# Side-chain swaps in a nanobody against a DUSAM domain-containing protein

The target, a DUSAM domain-containing protein from Archangiaceae (possibly a single domain of it): MNEPHDWDKVLGLYARLERNEAIEPNADVHALCRRVARDVAISDDDAERALLTTQGTETLVREMRRRIFEGSRRLSRAFAESDRRKKSGDVAGAREVLEGVLAVEIVPLYRQHATTMLDYVDDPED

The starting nanobody: DVQLVESGGGLVQPGGSLRLSCAYSGSGFSIIVWDWYRQAPGKERELVAGIVDADSFYADSTNYADSVKGRFTISRDSAKNTVYLQMNSLKPEDTAVYYCNAEASDRFLFFEYWGQGTQVTVSS

Here is the predicted structure of the unmutated complex.
């Protein structure tokens, strides 16, 4: 079994917080938070400010998890709906769904996947 | 496609034991959190027990509702993608539908799954 990815680790930290377990700050936790904060479009300045305190670290973990989980759900729903519309012949509607993701999504990886799907939405392929 | 498959419910006398199992039926996903919830007739669903998978910072973390501490034990088998709830010293107030819940990841996508529920009835 491979070690959990950075985002999995943040979700694990979040789950501990929801169970009233403290996150004891250490260099490894801070390094993880800095990496994931960048992944989810939280500035270095905001991340460093949060990491100055235990409460700030907990708030940061909650915000990173929120962006990840909401972004994942948004993208997954859009992929399914866009595919359904494309298969029914509604390419314009399929495009609109994917554009809707880009209108609100700030997480770079989720934006990248939506853009990729949008690039292929007009392709005759099936 | 992907399902949580629960088993082990049933009818048992007070003081008896049951072991619930819940298995993730797919492949390629990593389970981060397992929870057991229950809902008795006319009551709100409540968290019974949870286990957070070990990460590089901490060992597995378990938690229990006060009403089941000392009687119920949650455990997992990562190789089988299965969570268990060992339920001892069962009481009539433990009667409920028990639900398995999991948070899982597949690379960059994250999902929450619910089982269909399994009935546990504690009655003489």

The site was largely helical. On the target, Trp7, Leu11, Ile68 and Phe69 formed a hydrophobic patch beside Asp8, and Leu109, Tyr110 and His113 formed another. The nanobody's CDR3 covered both, while its CDR1 and CDR2 approached the helix bearing Arg16 and Arg19. Numbering runs sequentially along each chain and follows no antibody scheme.

Every structure and outcome here reflects a model's prediction of the interface, and none was measured at the bench. Each swap was made in the best design so far, called the template, and compared with it.

## Trial 1: S105K

S105K, in CDR3, was strongly favored by the calculation. The serine had hydrogen-bonded to target Asp8, whereas the lysine lay along that residue and formed a salt bridge with it. Elsewhere, binder Glu103 gained contact with target Phe69, and binder Leu109 with target Leu75. A long, positive side chain suits an exposed carboxylate, and the pairing may have helped seat the whole loop. Lys105 entered the template.

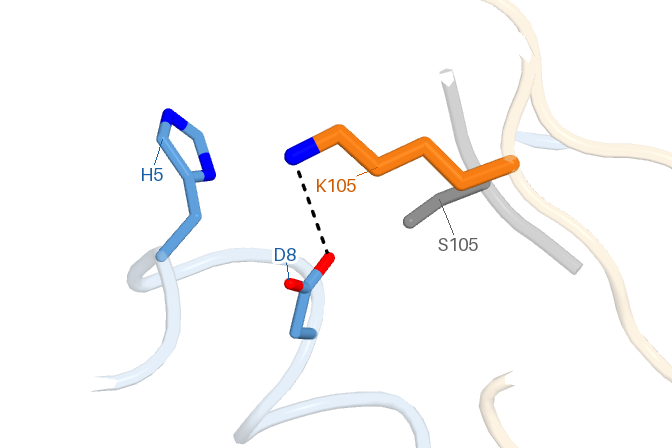
S105K near target His5 and Asp8, with the old side chain gray, the new one orange and target residues blue. These views use one predicted model apiece and draw its polar contacts as dashes; a bond that most other predictions lack is treated as absent in the text.

## Trial 2: F110Y

F110Y, also in CDR3, was computed to be favorable. The phenylalanine had rested against target Trp7, Leu11, Ile68 and Phe69, with its backbone hydrogen-bonded to Ser72. Tyrosine preserved all of this and added a hydrogen bond to target Asp8, while binder Phe57 picked up target Leu13. The hydroxyl apparently found a polar partner at the rim of the patch at no cost to the ring's fit. This swap was carried forward.

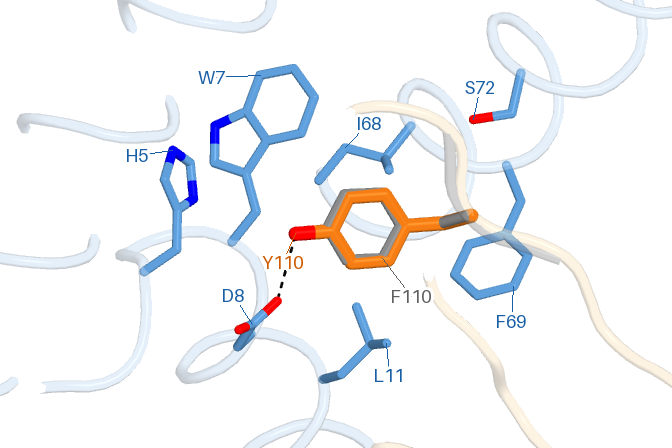
F110Y among target Trp7, Asp8, Leu11, Ile68, Phe69 and Ser72.

## Trial 3: Y110N

The calculation strongly disfavored Y110N. The model could no longer place the nanobody with confidence, so no new contacts could be read. Asparagine can hydrogen-bond, but it is probably too small and polar to replace the ring against target Trp7, Leu11, Ile68 and Phe69. The tyrosine stayed.

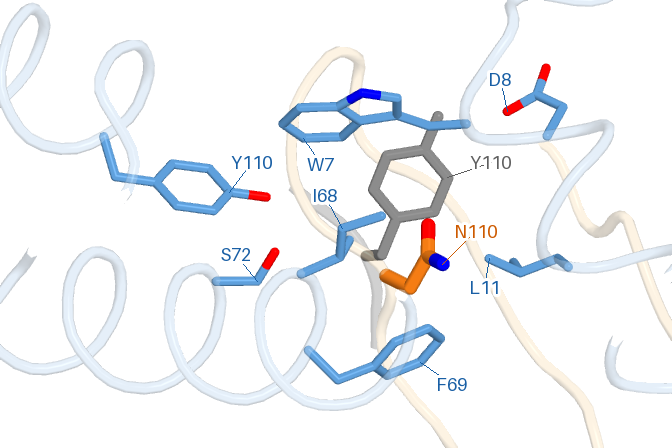
Y110N laid onto the template's pose, with target Trp7, Asp8, Leu11, Ile68 and Phe69.

## Trial 4: A54V

A54V, in CDR2, was computed to be neutral. Alanine had only grazed target Asp8, and valine made fuller contact with both Asp8 and Pro4. That extra surface near the target's N-terminus seemed to count for little, and the template kept alanine.

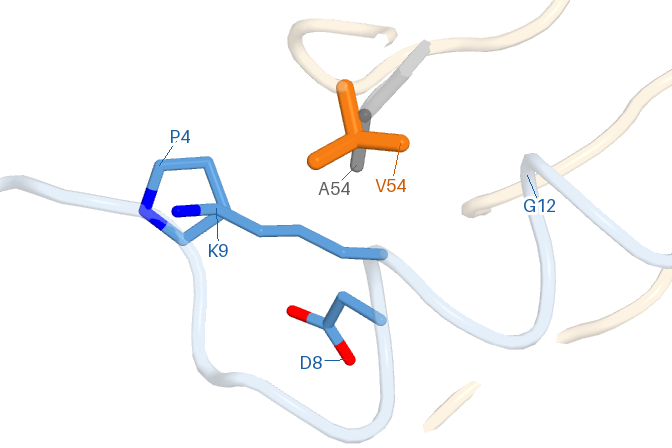
A54V beside target Pro4, Asp8, Lys9 and Gly12.

## Trial 5: G50W

G50W, at the start of CDR2, was disfavored by the calculation. Glycine had scarcely reached target Arg19, while the indole lay against it. Aromatic rings often pair well with arginine, so the new contact alone did not explain the result. A side chain may have crowded an arginine already engaged by binder Trp34 and Asp35. The swap was dropped.

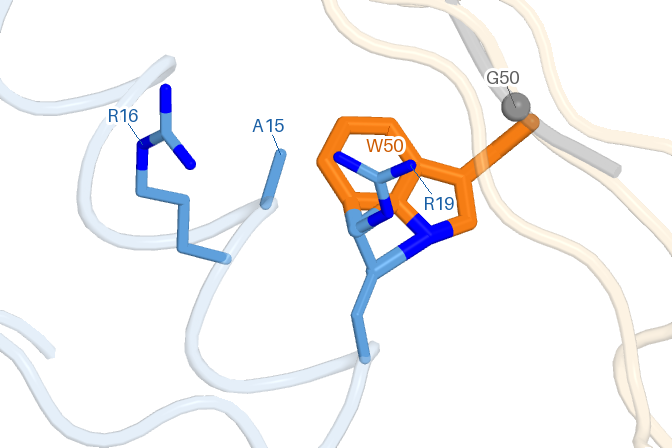
G50W facing target Ala15, Arg16 and Arg19.

## Trial 6: Y110E

Y110E was computed to be strongly unfavorable and yielded no reliable model of the complex. In the template's pose, glutamate would put a negative charge on the target's hydrophobic patch, close to the like-charged Asp8. As with asparagine, losing the ring was the likely common cause, and the template was unchanged.

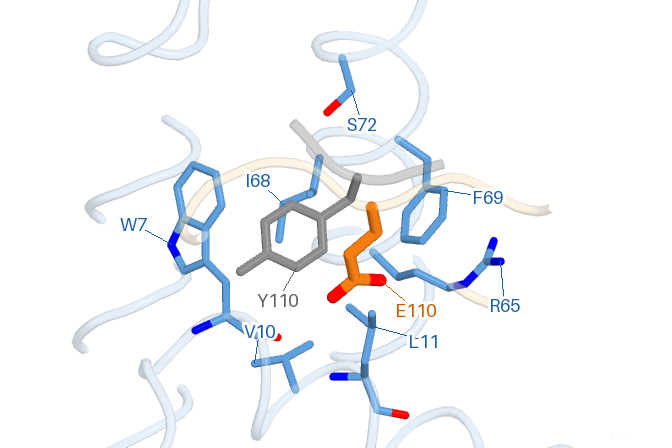
Y110E superimposed on the template's pose, near target Trp7, Leu11, Arg65, Ile68 and Phe69.

## Trial 7: Y110T

Y110T, too, was strongly disfavored by the calculation, and the nanobody's placement was again uncertain. Threonine retains a hydroxyl, but on a short, branched side chain that presumably could neither cover the patch nor reach target Asp8. Only the aromatic residues tried here had supported a well-defined complex, and tyrosine remained.

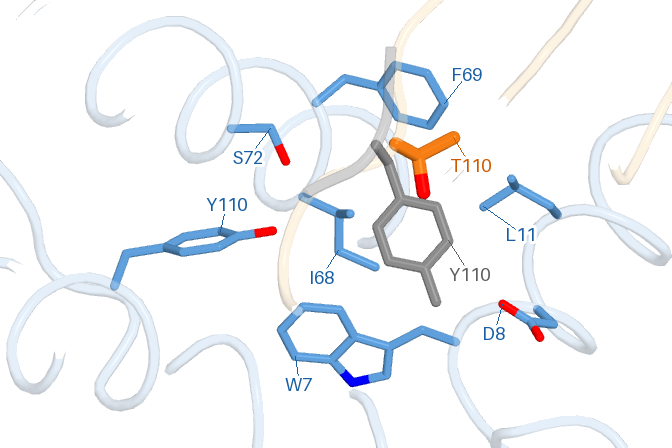
Y110T overlaid on the template's pose, with target Trp7, Asp8, Leu11, Ile68 and Phe69.

## Trial 8: V52N

The calculation favored V52N, in CDR2. In the template, valine had only brushed target Gly12, Ala15 and Arg19. Asparagine, of similar size, hydrogen-bonded to Arg19. A loosely fitting hydrophobic group thus gave way to an acceptor for the guanidinium, a plausible source of the gain. Asn52 joined the template.

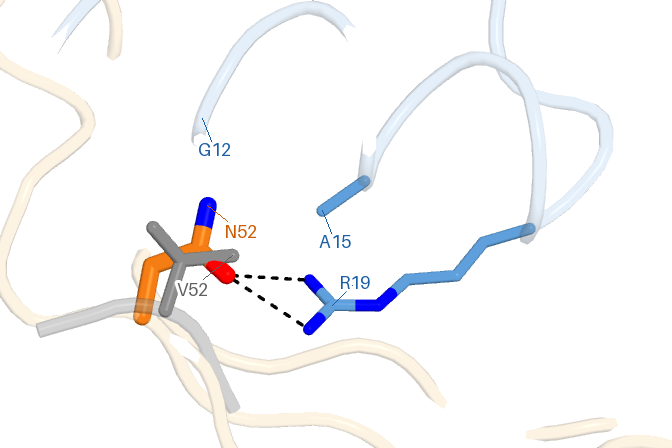
V52N next to target Gly12, Ala15 and Arg19.

## Trial 9: D35Y

D35Y, in CDR1, was computed to be unfavorable. The aspartate had formed a salt bridge with target Arg19, whereas tyrosine leaned on Ala15 and Glu18. Binder Tyr37 and Leu47 also gained contacts with target Glu18, but the backbone hydrogen bond from binder Trp34 to Arg19 disappeared. The new contacts evidently did not repay the loss of polar bonds to the arginine, and Asp35 was retained.

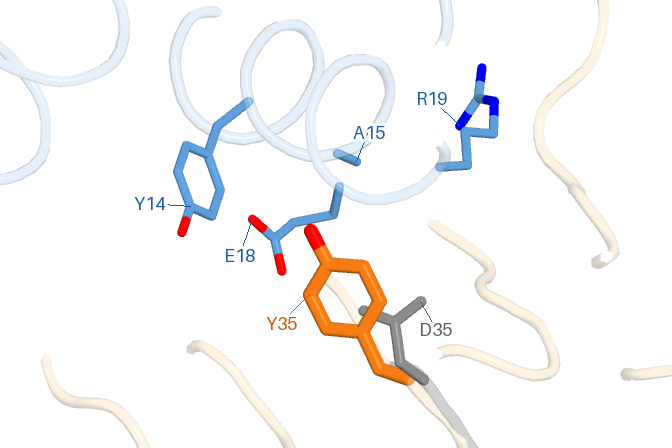
D35Y with target Tyr14, Ala15, Glu18 and Arg19.

## Trial 10: F108Y

F108Y, in CDR3, was neither favored nor disfavored by the calculation. Either ring sat against target Leu109, Tyr110 and His113, with a backbone hydrogen bond to that tyrosine. The hydroxyl added a hydrogen bond to His113, which perhaps only replaced bonds to water. Phenylalanine stayed in the template.

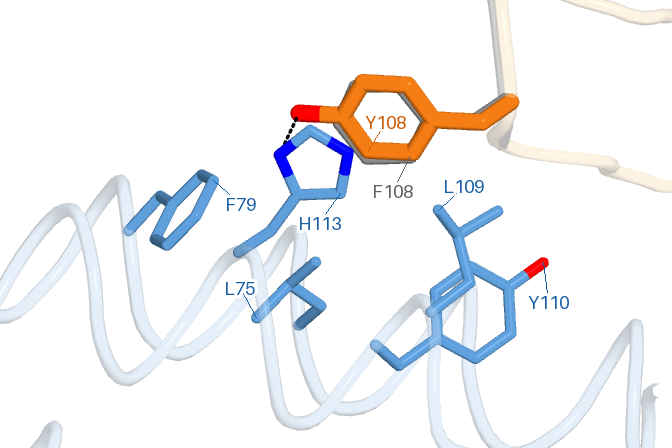
F108Y against target Leu109, Tyr110 and His113.

## Trial 11: F108P

F108P was computed to be unfavorable. Proline touched the same target residues as phenylalanine and kept the backbone hydrogen bond. Around it, binder Arg107 met target His5 and binder Lys105 lay closer along target Asp8, but binder Phe111 lost contact with target Ser72. Proline offers less surface than either aromatic ring and restricts the backbone, so it may have shifted CDR3. It was not adopted.

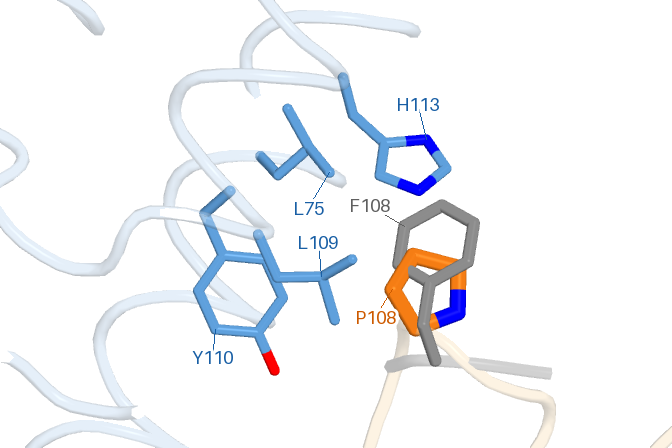
F108P near target Leu75, Leu109, Tyr110 and His113.

## Trial 12: G50D

G50D was disfavored by the calculation. Unlike glycine, the aspartate formed a salt bridge with target Arg19. However, binder Asp35 and Trp34 lost their bonds to that arginine, and binder Val33 left target Ala15. Binder Tyr37 and Leu47 gained contacts with target Glu18. The new charge seemed to draw Arg19 away from its existing partners, so glycine was kept.

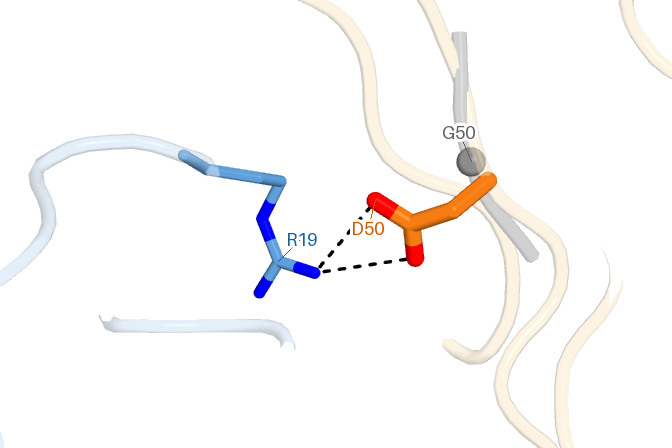
G50D beside target Arg19.

## Trial 13: I32L

I32L, in CDR1, was computed to make no real difference. Both isomers contacted target Asp8 and Leu11. Binder Lys105 added contact with Asp8, while binder Glu112 lost contact with target Phe69. Either aliphatic shape appeared to serve, and isoleucine remained.

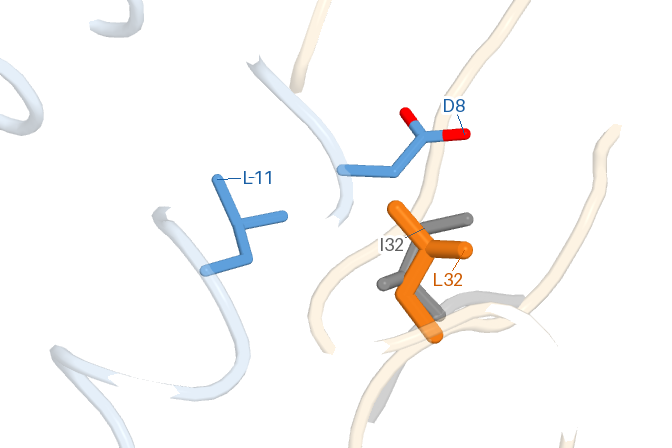
I32L alongside target Asp8 and Leu11.

## Trial 14: W34Q

The calculation disfavored W34Q, in CDR1. Tryptophan had hydrogen-bonded to target Arg19 through its backbone. Glutamine made only marginal contact, and binder Asn52 lost its hydrogen bond to Arg19 as well. Since glutamine has the same backbone atoms, the effect was probably indirect, with the indole helping to hold the local structure. The template kept Trp34.

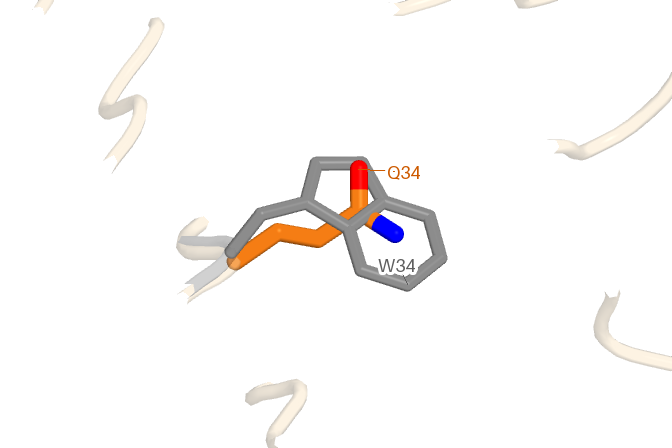
W34Q, with no target residue close enough to be drawn.

## Trial 15: G50F

G50F was computed to be unfavorable. Where glycine had made almost no contact, the ring met target Ala15, Arg16 and Arg19. Binder Leu47, Ala54 and Asp60 also gained contacts. Yet, as with aspartate, binder Trp34 and Asp35 let go of Arg19, and binder Val33 of Ala15. Every side chain tried here contacted Arg19 and fared worse, suggesting that the arginine needed the room glycine left. The swap was set aside.

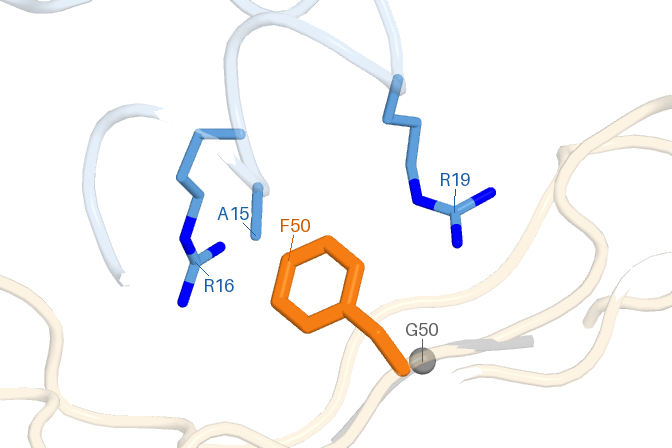
G50F against target Ala15, Arg16 and Arg19.

## The final design

The best design was V52N/S105K/F110Y. The calculation strongly favored it over the starting nanobody, and its interface was predicted with confidence.

Its sequence: DVQLVESGGGLVQPGGSLRLSCAYSGSGFSIIVWDWYRQAPGKERELVAGINDADSFYADSTNYADSVKGRFTISRDSAKNTVYLQMNSLKPEDTAVYYCNAEAKDRFLYFEYWGQGTQVTVSS

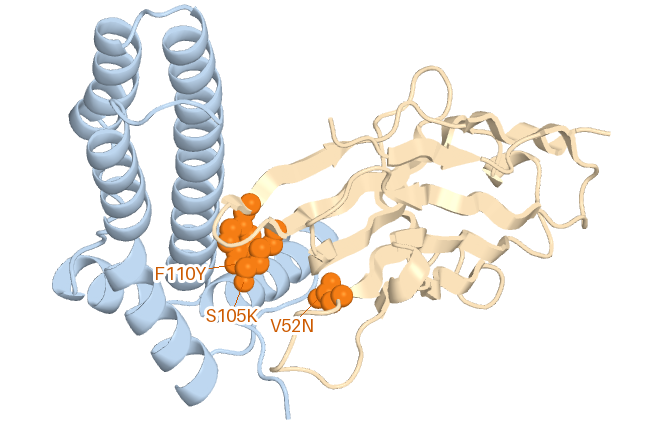
The final complex, with the target pale blue, the nanobody pale orange and the side chains that differ from the start as orange spheres.

## What this target wants

The predictions favor an aromatic ring at binder position 110, covering target Trp7, Leu11, Ile68 and Phe69. Tyrosine does best among the residues tried, probably because it also reaches target Asp8, which pairs well with a lysine at binder position 105. Binder position 108 takes either phenylalanine or tyrosine, and position 32 either isoleucine or leucine.

Around target Arg19, they favor a polar arrangement of binder Asp35, Asn52 and the backbone of Trp34, with glycine at position 50 leaving space. Binder Phe57 and Tyr58, near target Leu13, and the salt bridges from binder Glu103 and Glu112 to target Arg65 also form part of the modelled interface, though they were never varied.

The calculations argue against non-aromatic polar residues at binder position 110, proline at 108, added bulk or negative charge at 50, and swaps at 34 or 35 that loosen the hold on Arg19. A new contact is not in itself a predicted gain, least of all when it displaces bonds already in place.